# Designing a minibinder for an Enterococcus Spx/MgsR protein

The binder covers a surface where strands, loops and a helix bring hydrophobic side chains together with lysines and glutamates. This surface belongs to an Enterococcus RNA polymerase-binding regulatory protein of the Spx/MgsR family, possibly shown as a single domain.

Target: MIIVYTESANASCRQVIHWFQDEEIPYFERKVNEKKPLTKKELGKLMSLTMNGFDDLLRIRSKFYNNMDIKFEDMSYEEAISLLINNTELLKKPIIVDLETNKIEVGFNEEKIRIFLPRSYKDIEKNYYKKKSLYLDL

Starting binder, 63 residues: SPRFAFPYDPEAEEIAQELFSRVREAQEAGDEEAAAEGKEELRAALKKFFSDEEVERLIDFLV

Folding the sequences together gives this model.
């Protein structure tokens, strides 16, 4: 199961969605907006999939890191989550998660996004038949 | 041309997004019965597009 976290007016989000559509890879788009904001639970789970926690999700990593490096180290997990939930513009989108492989990628990169391709003929065939069956409702 | 992804059914997508919001609201209110009912409605709405395993992973991750 692949989830793509998106926001409006974001070209990289459109590029990722277009790529998944062209590759015919099933996904669920989680649209983050004022009516359906990112939750603390979701952010905690996204962080658990990253190698470097908040640093992997930050939109302006170098500036944010330089100005807040010690501050993040001194923050509790709850404080850091609350800061980012209230300042979601600091979180880079799109965020792509594969729940089967526990892989996460942030932003659009034409080489890195290929990690979400099916890796074998059986994986490609399985995904194809799932899509056909669900679409045709036979 | 048809796509094999959920977004080709904008009515079903909207229903699923609203059901996720209802489950989140029920969980925040501590209403475990309403949250469980909302999850059953999500399973019914999503089964046409995803496998049972995929639906469970999606529900567990999002709510």
């Amino acid at each position: 199961m692949i989830i793509v976290y998106t926001e409006s007016a974001n070209a990289s989000c459109r590029q990722v969605i277009h790529w998944f559509q062209d590759e015919e890879i099933p996904y669920f788009e989680r649209k983050v907006n004022e009516k359906k904001p990112l939750t603390k639970k979701e952010l905690g789970k996204l962080m658990s999939l990253t190698m470097n926690g908040f640093d992997d999700l930050l939109r302006i990593r170098s500036k944010f890191y330089n100005n807040m490096d010690i501050k993040f180290e001194d923050m509790s997990y709850e404080e850091a989550i609350s800061l980012l939930i209230n300042n979601t513009e600091l979180l880079k989108k799109p965020i792509i998660v594969d729940l089967e492989t526990n892989k996460i990628e942030v932003g659009f990169n034409e080489e890195k996004i290929r990690i979400f391709l099916p890796r074998s003929y059986k994986d490609i065939e399985k995904n194809y038949y799932k899509k056909k069956s669900l679409y045709l409702d036979l | 041309s048809p796509r094999f992804a959920f977004p080709y059914d904008p009515e079903a997508e909207e229903i699923a997004q609203e059901l996720f919001s209802r489950v989140r609201e029920a969980q925040e209110a501590g209403d475990e019965e309403a949250a469980a009912e909302g999850k059953e409605e999500l399973r019914a709405a999503l089964k046409k597009f995803f496998s049972d395993e995929e639906v469970e992973r999606l529900i567990d991750f999002l709510v």

Every structure and outcome here comes from computation, with no experimental measurement. Each candidate changes the binder and is compared with the parent sequence, the best one up to that point.

## The N-terminal loop and its partners

What happens when phenylalanine 4 and lysine 48 both change to proline?

Result: The candidate is predicted to bind more weakly. Phe4 lies against the target's Glu24 and Lys131, which proline only grazes. Position 48 is outside the interface, but proline may disturb its helix.

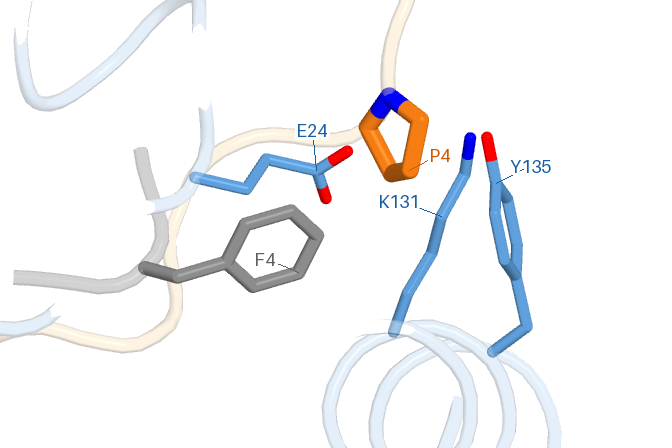
Phenylalanine 4 to proline (old side chain gray, new orange), with target Glu24, Lys131 and Tyr135 in blue. Only one of the repeated predictions is pictured each time, with dashes for its possible hydrogen bonds; the description keeps to bonds found in a majority of the models.

What about phenylalanine 4 to tyrosine with arginine 57 to methionine?

Result: The pair is computed to be unfavorable. Tyr4 gives up phenylalanine's partners and merely brushes the target's Gln21. In the third helix, Met57 retains arginine's contacts with target Leu99 and Glu100 and adds Met1, but has no charge to complement the glutamate.

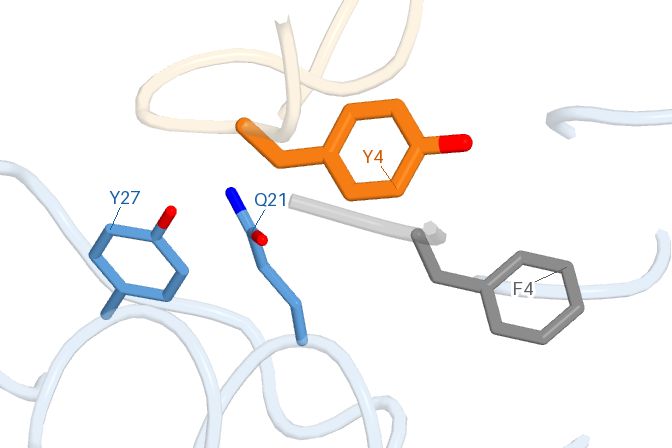
Phenylalanine 4 to tyrosine, with target Gln21 and Tyr27.

How does proline 2 to tryptophan fare alongside aspartate 60 to glutamine?

Result: Binding is predicted to be much weaker. Trp2 reaches the target's Lys130, where proline had no lasting partner. Gln60 keeps the backbone hydrogen bond to target Lys45, but removing a negative charge beside that lysine may be costly.

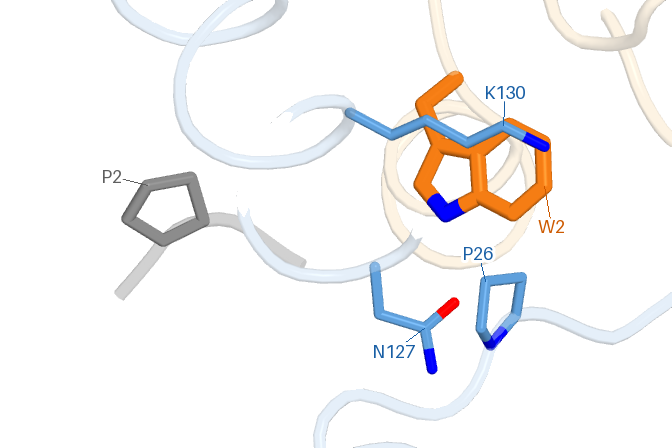
Proline 2 to tryptophan, with target Pro26, Asn127 and Lys130.

What follows from tyrosine 8 to phenylalanine and phenylalanine 49 to tyrosine?

Result: This candidate is predicted to bind more tightly and becomes the parent sequence. Tyr8 only skimmed the target's Gln21, whereas Phe8 rests against target Phe28, a hydrophobic neighbor that plausibly suits a ring without a hydroxyl. Position 49 has no persistent target contact either way, though it could contribute through the fold.

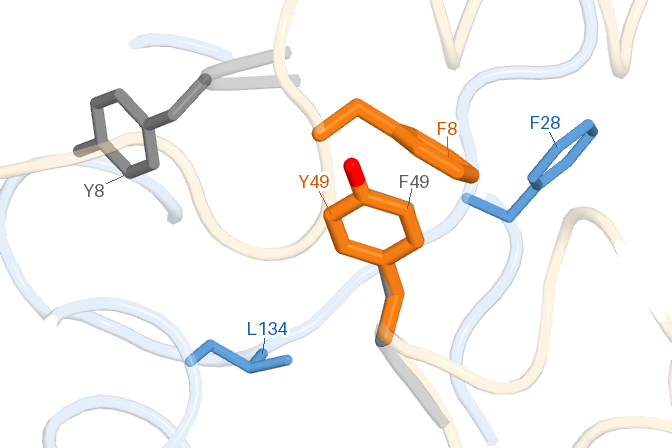
Tyrosine 8 to phenylalanine and phenylalanine 49 to tyrosine, with target Phe28 and Leu134.

## The hydrophobic patch on the target's strands

How does the third helix respond to valine 55 to isoleucine and leucine 62 to methionine?

Result: The changes are predicted to destabilize the complex. Position 55 stays off the target, and Met62 meets the same target residues as leucine: Ile3, Phe28 and Arg30. Binder Phe8 leaves target Phe28, but the contacts offer no clear cause.

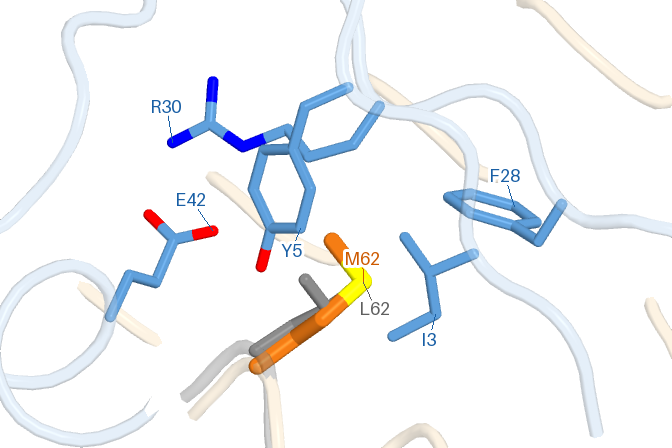
Leucine 62 to methionine, with target Ile3, Phe28 and Arg30.

What if phenylalanine 6 changes to asparagine and phenylalanine 61 to glutamate?

Result: By the model, the candidate is far less likely to bind. Phe61 nestles among the target's Ile3, Tyr5, Lys45, Leu46, Leu49, Val97 and Leu99. Glutamate forms a salt bridge with Lys45 and still touches Leu99, but abandons the rest of this largely hydrophobic pocket, probably the main loss. In the loop, Asn6 trades target Pro26 for Tyr27.

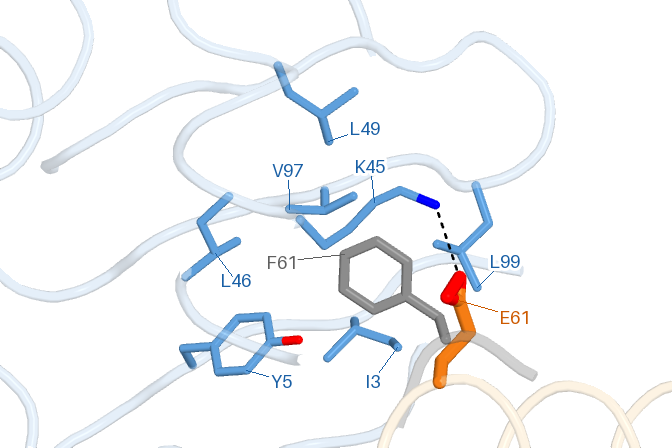
Phenylalanine 61 to glutamate, with target Ile3, Tyr5, Lys45, Leu46, Leu49, Val97 and Leu99.

What is the effect of glutamate 13 to glutamine with leucine 62 to asparagine?

Result: They are computed to be strongly unfavorable. Short, polar Asn62 loses leucine's contact with target Phe28 and hardly reaches Ile3 and Arg30. In the first helix, Gln13 removes a like charge near target Glu29 but also a salt bridge to target Lys31.

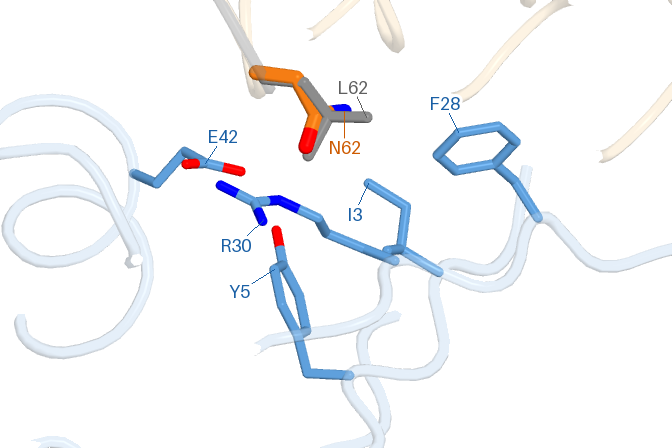
Leucine 62 to asparagine, with target Ile3, Phe28 and Arg30.

What comes of arginine 24 to leucine together with leucine 62 to methionine?

Result: The pair is predicted to stabilize the complex, giving a new parent sequence. Arg24, in the first helix, formed a salt bridge with target Glu42 but sat near positively charged target Arg30. Leucine touches the target only lightly and may relieve that repulsion. Met62 keeps leucine's partners, while the binder shifts and its Phe8 moves from target Phe28 toward Gln21 and Glu24. Methionine's earlier showing points toward Leu24 as the helpful change, although neither is tested alone.

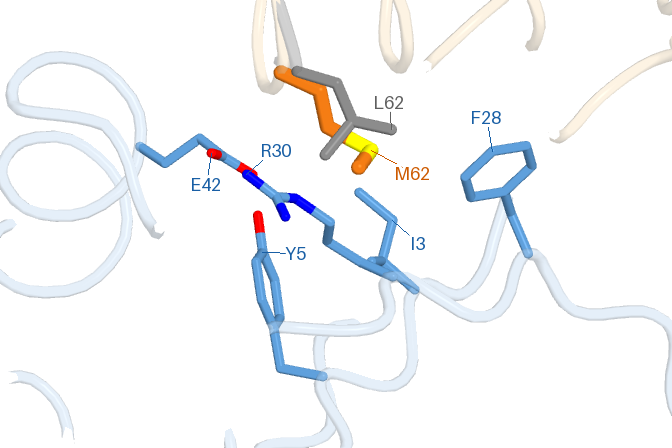
Leucine 62 to methionine, with target Ile3, Phe28, Arg30 and Glu42.

## The rim of the interface

What do arginine 57 to glutamine and valine 63 to alanine do?

Result: Much weaker binding is predicted. Gln57 stays against target Leu99 and hydrogen bonds to Glu100, both arginine's partners, while terminal residue 63 skims target Lys41 as before. Binder Phe8 loses target Gln21, Ile25 and Tyr27, a distant effect with no evident cause.

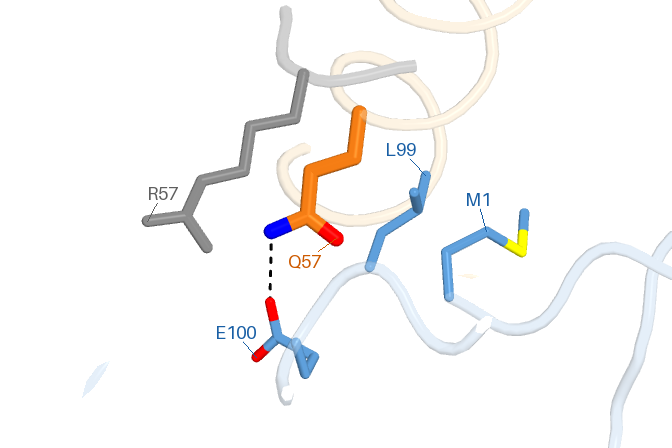
Arginine 57 to glutamine, with target Met1, Leu99 and Glu100.

And if arginine 57 to glutamine accompanies glutamate 25 to aspartate?

Result: Predicted binding is about the same, so the parent sequence stays. Asp25 forms a salt bridge with target Lys36 that glutamate lacked. Gln57 hydrogen bonds to target Glu100 and the backbone of target Met1, perhaps compensating for the lost charge.

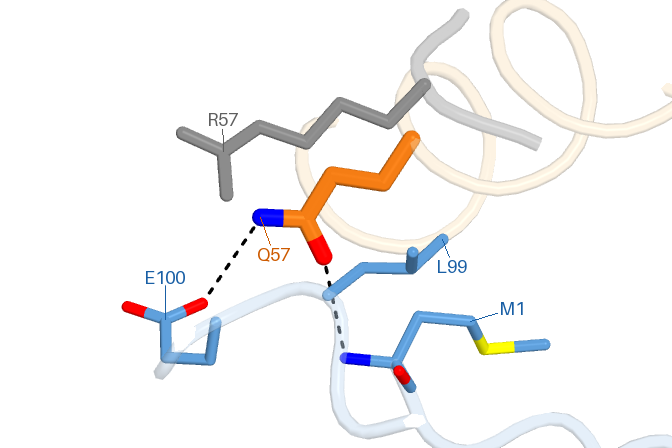
Arginine 57 to glutamine, with target Met1, Leu99 and Glu100.

How does glutamine 17 to glutamate combine with valine 63 to alanine?

Result: The combination is predicted to destabilize the complex greatly. Gln17, in the first helix, hydrogen bonds to the backbone of target Glu29. Glutamate, which cannot donate such a bond, pairs with target Lys36 instead. Ala63 gains a backbone hydrogen bond to target Lys41, while binder Phe8 loses most of its contacts.

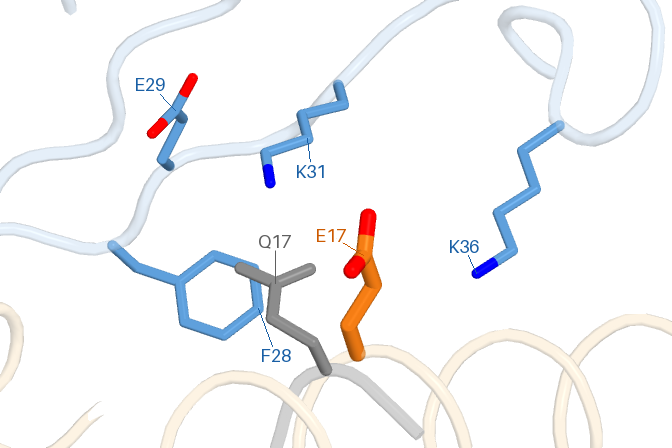
Glutamine 17 to glutamate, with target Phe28, Glu29, Lys31 and Lys36.

Back in the loop, what about arginine 3 to tyrosine and phenylalanine 8 to arginine?

Result: The model makes this candidate less likely to bind. Phe8 covers the target's Gln21, Glu24, Ile25 and Tyr27. Arginine offers only a hydrogen bond to the Gln21 backbone, apparently a poor exchange. Neither residue at position 3 holds a target contact.

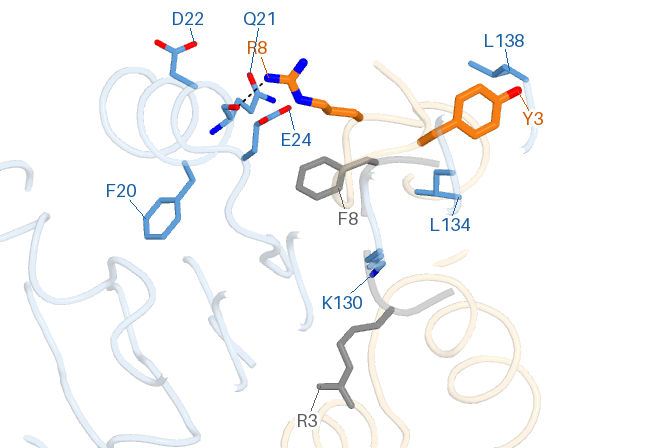
Phenylalanine 8 to arginine and arginine 3 to tyrosine, with target Gln21, Glu24, Lys130 and Leu134.

What happens with proline 7 to glycine and arginine 57 to glutamine?

Result: The candidate is predicted to bind far more weakly. Pro7 leans on target Tyr27, whereas glycine loses that contact and probably loosens the loop, as binder Phe8 also sheds partners. Gln57 touches target Met1 and Leu99 but no longer Glu100. Because glutamine is tolerated in another pairing, suspicion falls on glycine.

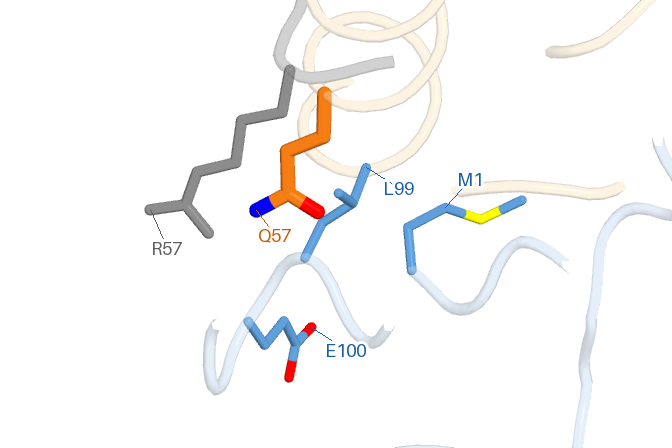
Arginine 57 to glutamine, with target Met1, Leu99 and Glu100.

How does phenylalanine 20 to leucine fare with arginine 57 to glutamine?

Result: The pair is computed to be roughly neutral and is not kept. Leu20, in the first helix, preserves hydrophobic contact with target Phe28 and exchanges target Arg30 for Lys36. Gln57 again hydrogen bonds to target Met1 and Glu100. Binder Phe8 loses contacts here too, so such losses alone do not explain the outcomes.

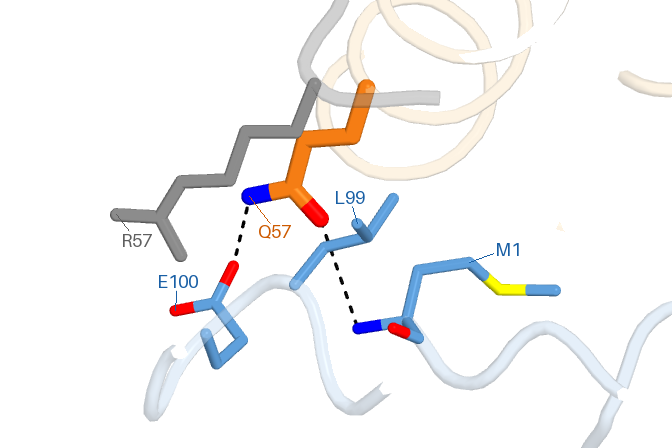
Arginine 57 to glutamine, with target Met1, Leu99 and Glu100.

What about glutamine 17 to glutamate with serine 21 to glycine?

Result: Weaker binding is predicted. Glu17 again swaps the backbone bond to target Glu29 for a salt bridge with target Lys36. Gly21 retains little of serine's contact with that lysine and may weaken the helix. Binder Phe20 also leaves target Phe28.

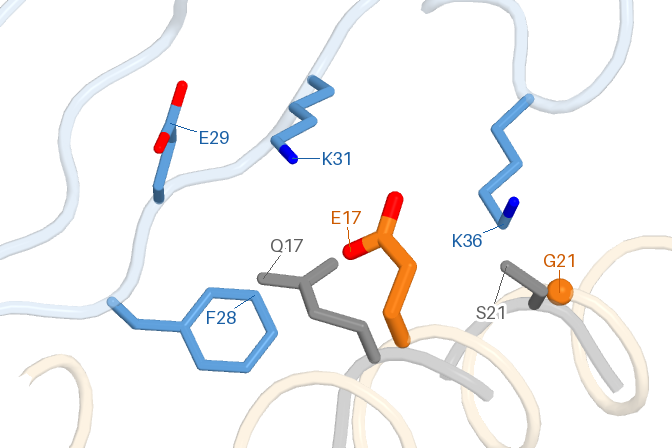
Glutamine 17 to glutamate and serine 21 to glycine, with target Phe28, Glu29 and Lys36.

## Around the binder's C-terminal helix

What follows when leucine 58 and valine 63 both change to alanine?

Result: Predicted stability is essentially unchanged, and the parent sequence remains. Ala58 keeps leucine's contact with target Met1 but loses Phe28, suggesting that bulk is dispensable here. Ala63, like valine, just grazes target Lys41, so it seems unlikely to explain the earlier large losses by itself.

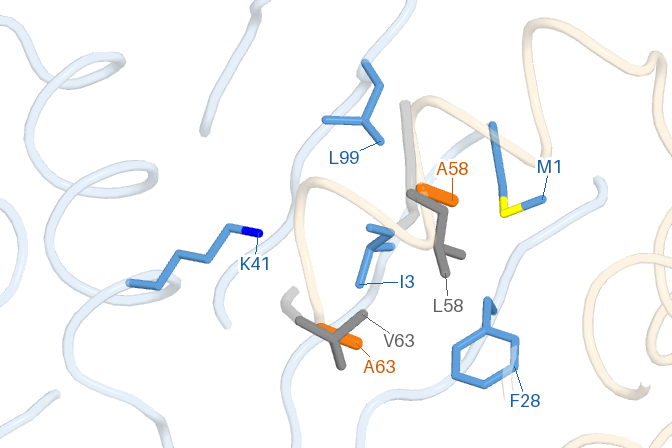
Leucine 58 to alanine and valine 63 to alanine, with target Met1, Phe28 and Lys41.

What is the effect of glutamate 13 to glutamine with aspartate 60 to glutamate?

Result: The candidate is much less likely to bind, by the model. Glu60 keeps the backbone hydrogen bond to target Lys41 but loses aspartate's salt bridge with target Lys45, so side-chain length may matter. Gln13 removes the like charge near target Glu29 and makes only faint contacts. Either change could be responsible.

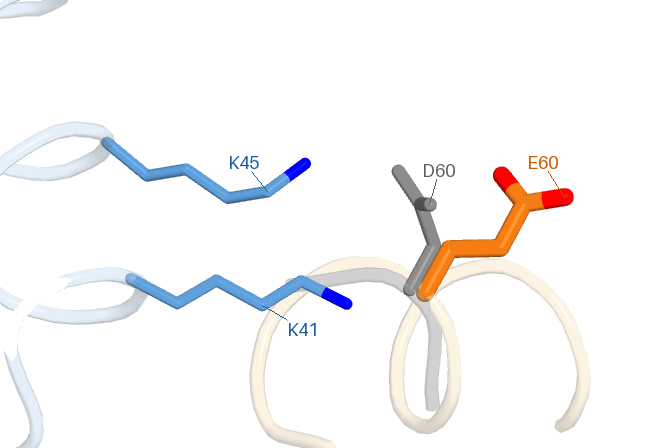
Aspartate 60 to glutamate, with target Lys41 and Lys45.

What if phenylalanine 4 changes to glutamate and methionine 62 to histidine?

Result: The changes are computed to be highly unfavorable, and the binder cannot be placed reliably. Phe4 has no lasting target contact in this parent sequence, whereas Met62 lies against target Ile3, Phe28 and Arg30. Polar histidine may suit that patch poorly, though no dependable new contacts are available to check.

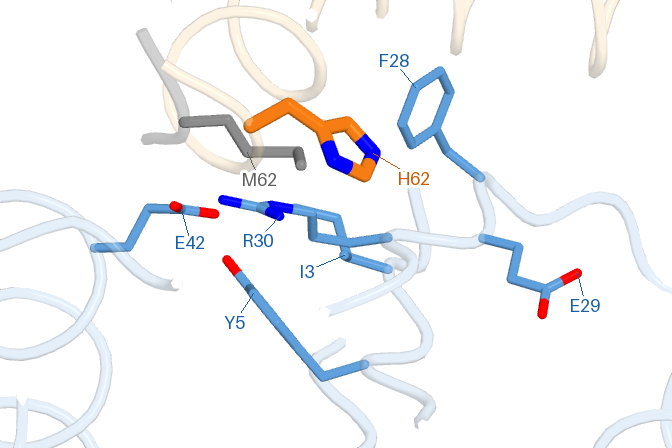
Methionine 62 to histidine, overlaid on the parent's pose, with target Ile3, Phe28 and Arg30.

## What this target wants

The best design carries tyrosine 8 to phenylalanine, arginine 24 to leucine, phenylalanine 49 to tyrosine and leucine 62 to methionine. Its interface is modelled confidently, and it is predicted to bind more tightly than the starting binder.

Final binder: SPRFAFPFDPEAEEIAQELFSRVLEAQEAGDEEAAAEGKEELRAALKKYFSDEEVERLIDFMV

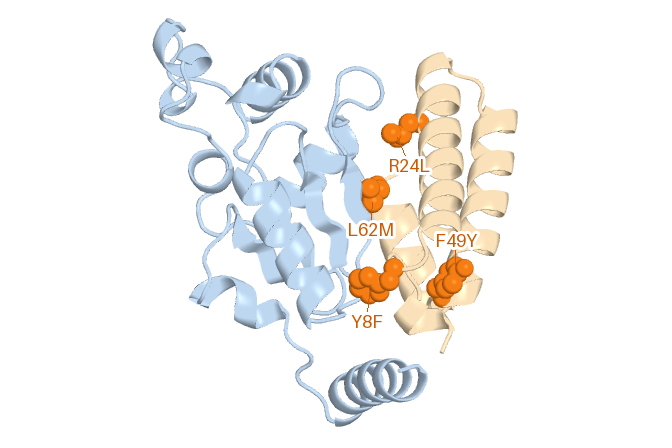
The final complex, with the target pale blue, the binder pale orange and changed side chains as orange spheres.

Since changes come in pairs, individual preferences are inferences. The predictions favor a hydrophobic center: binder Phe61 in the pocket around target Ile3, Leu46 and Leu49, leucine or methionine at 62, and a hydrophobic residue at 20 against target Phe28. In the binder's loop, they favor Pro7 against target Tyr27 and phenylalanine at 8.

At the rim, they favor binder Gln17 bonding to the target's backbone, Asp60 beside target Lys45, and leucine over arginine at 24, near target Arg30. Binder positions 57 and 58 appear more forgiving, depending on the accompanying change. The predictions argue against polar residues at 61 or 62, glycine at 7, glutamine at 13, and trading close hydrophobic contact or a backbone hydrogen bond for a new salt bridge.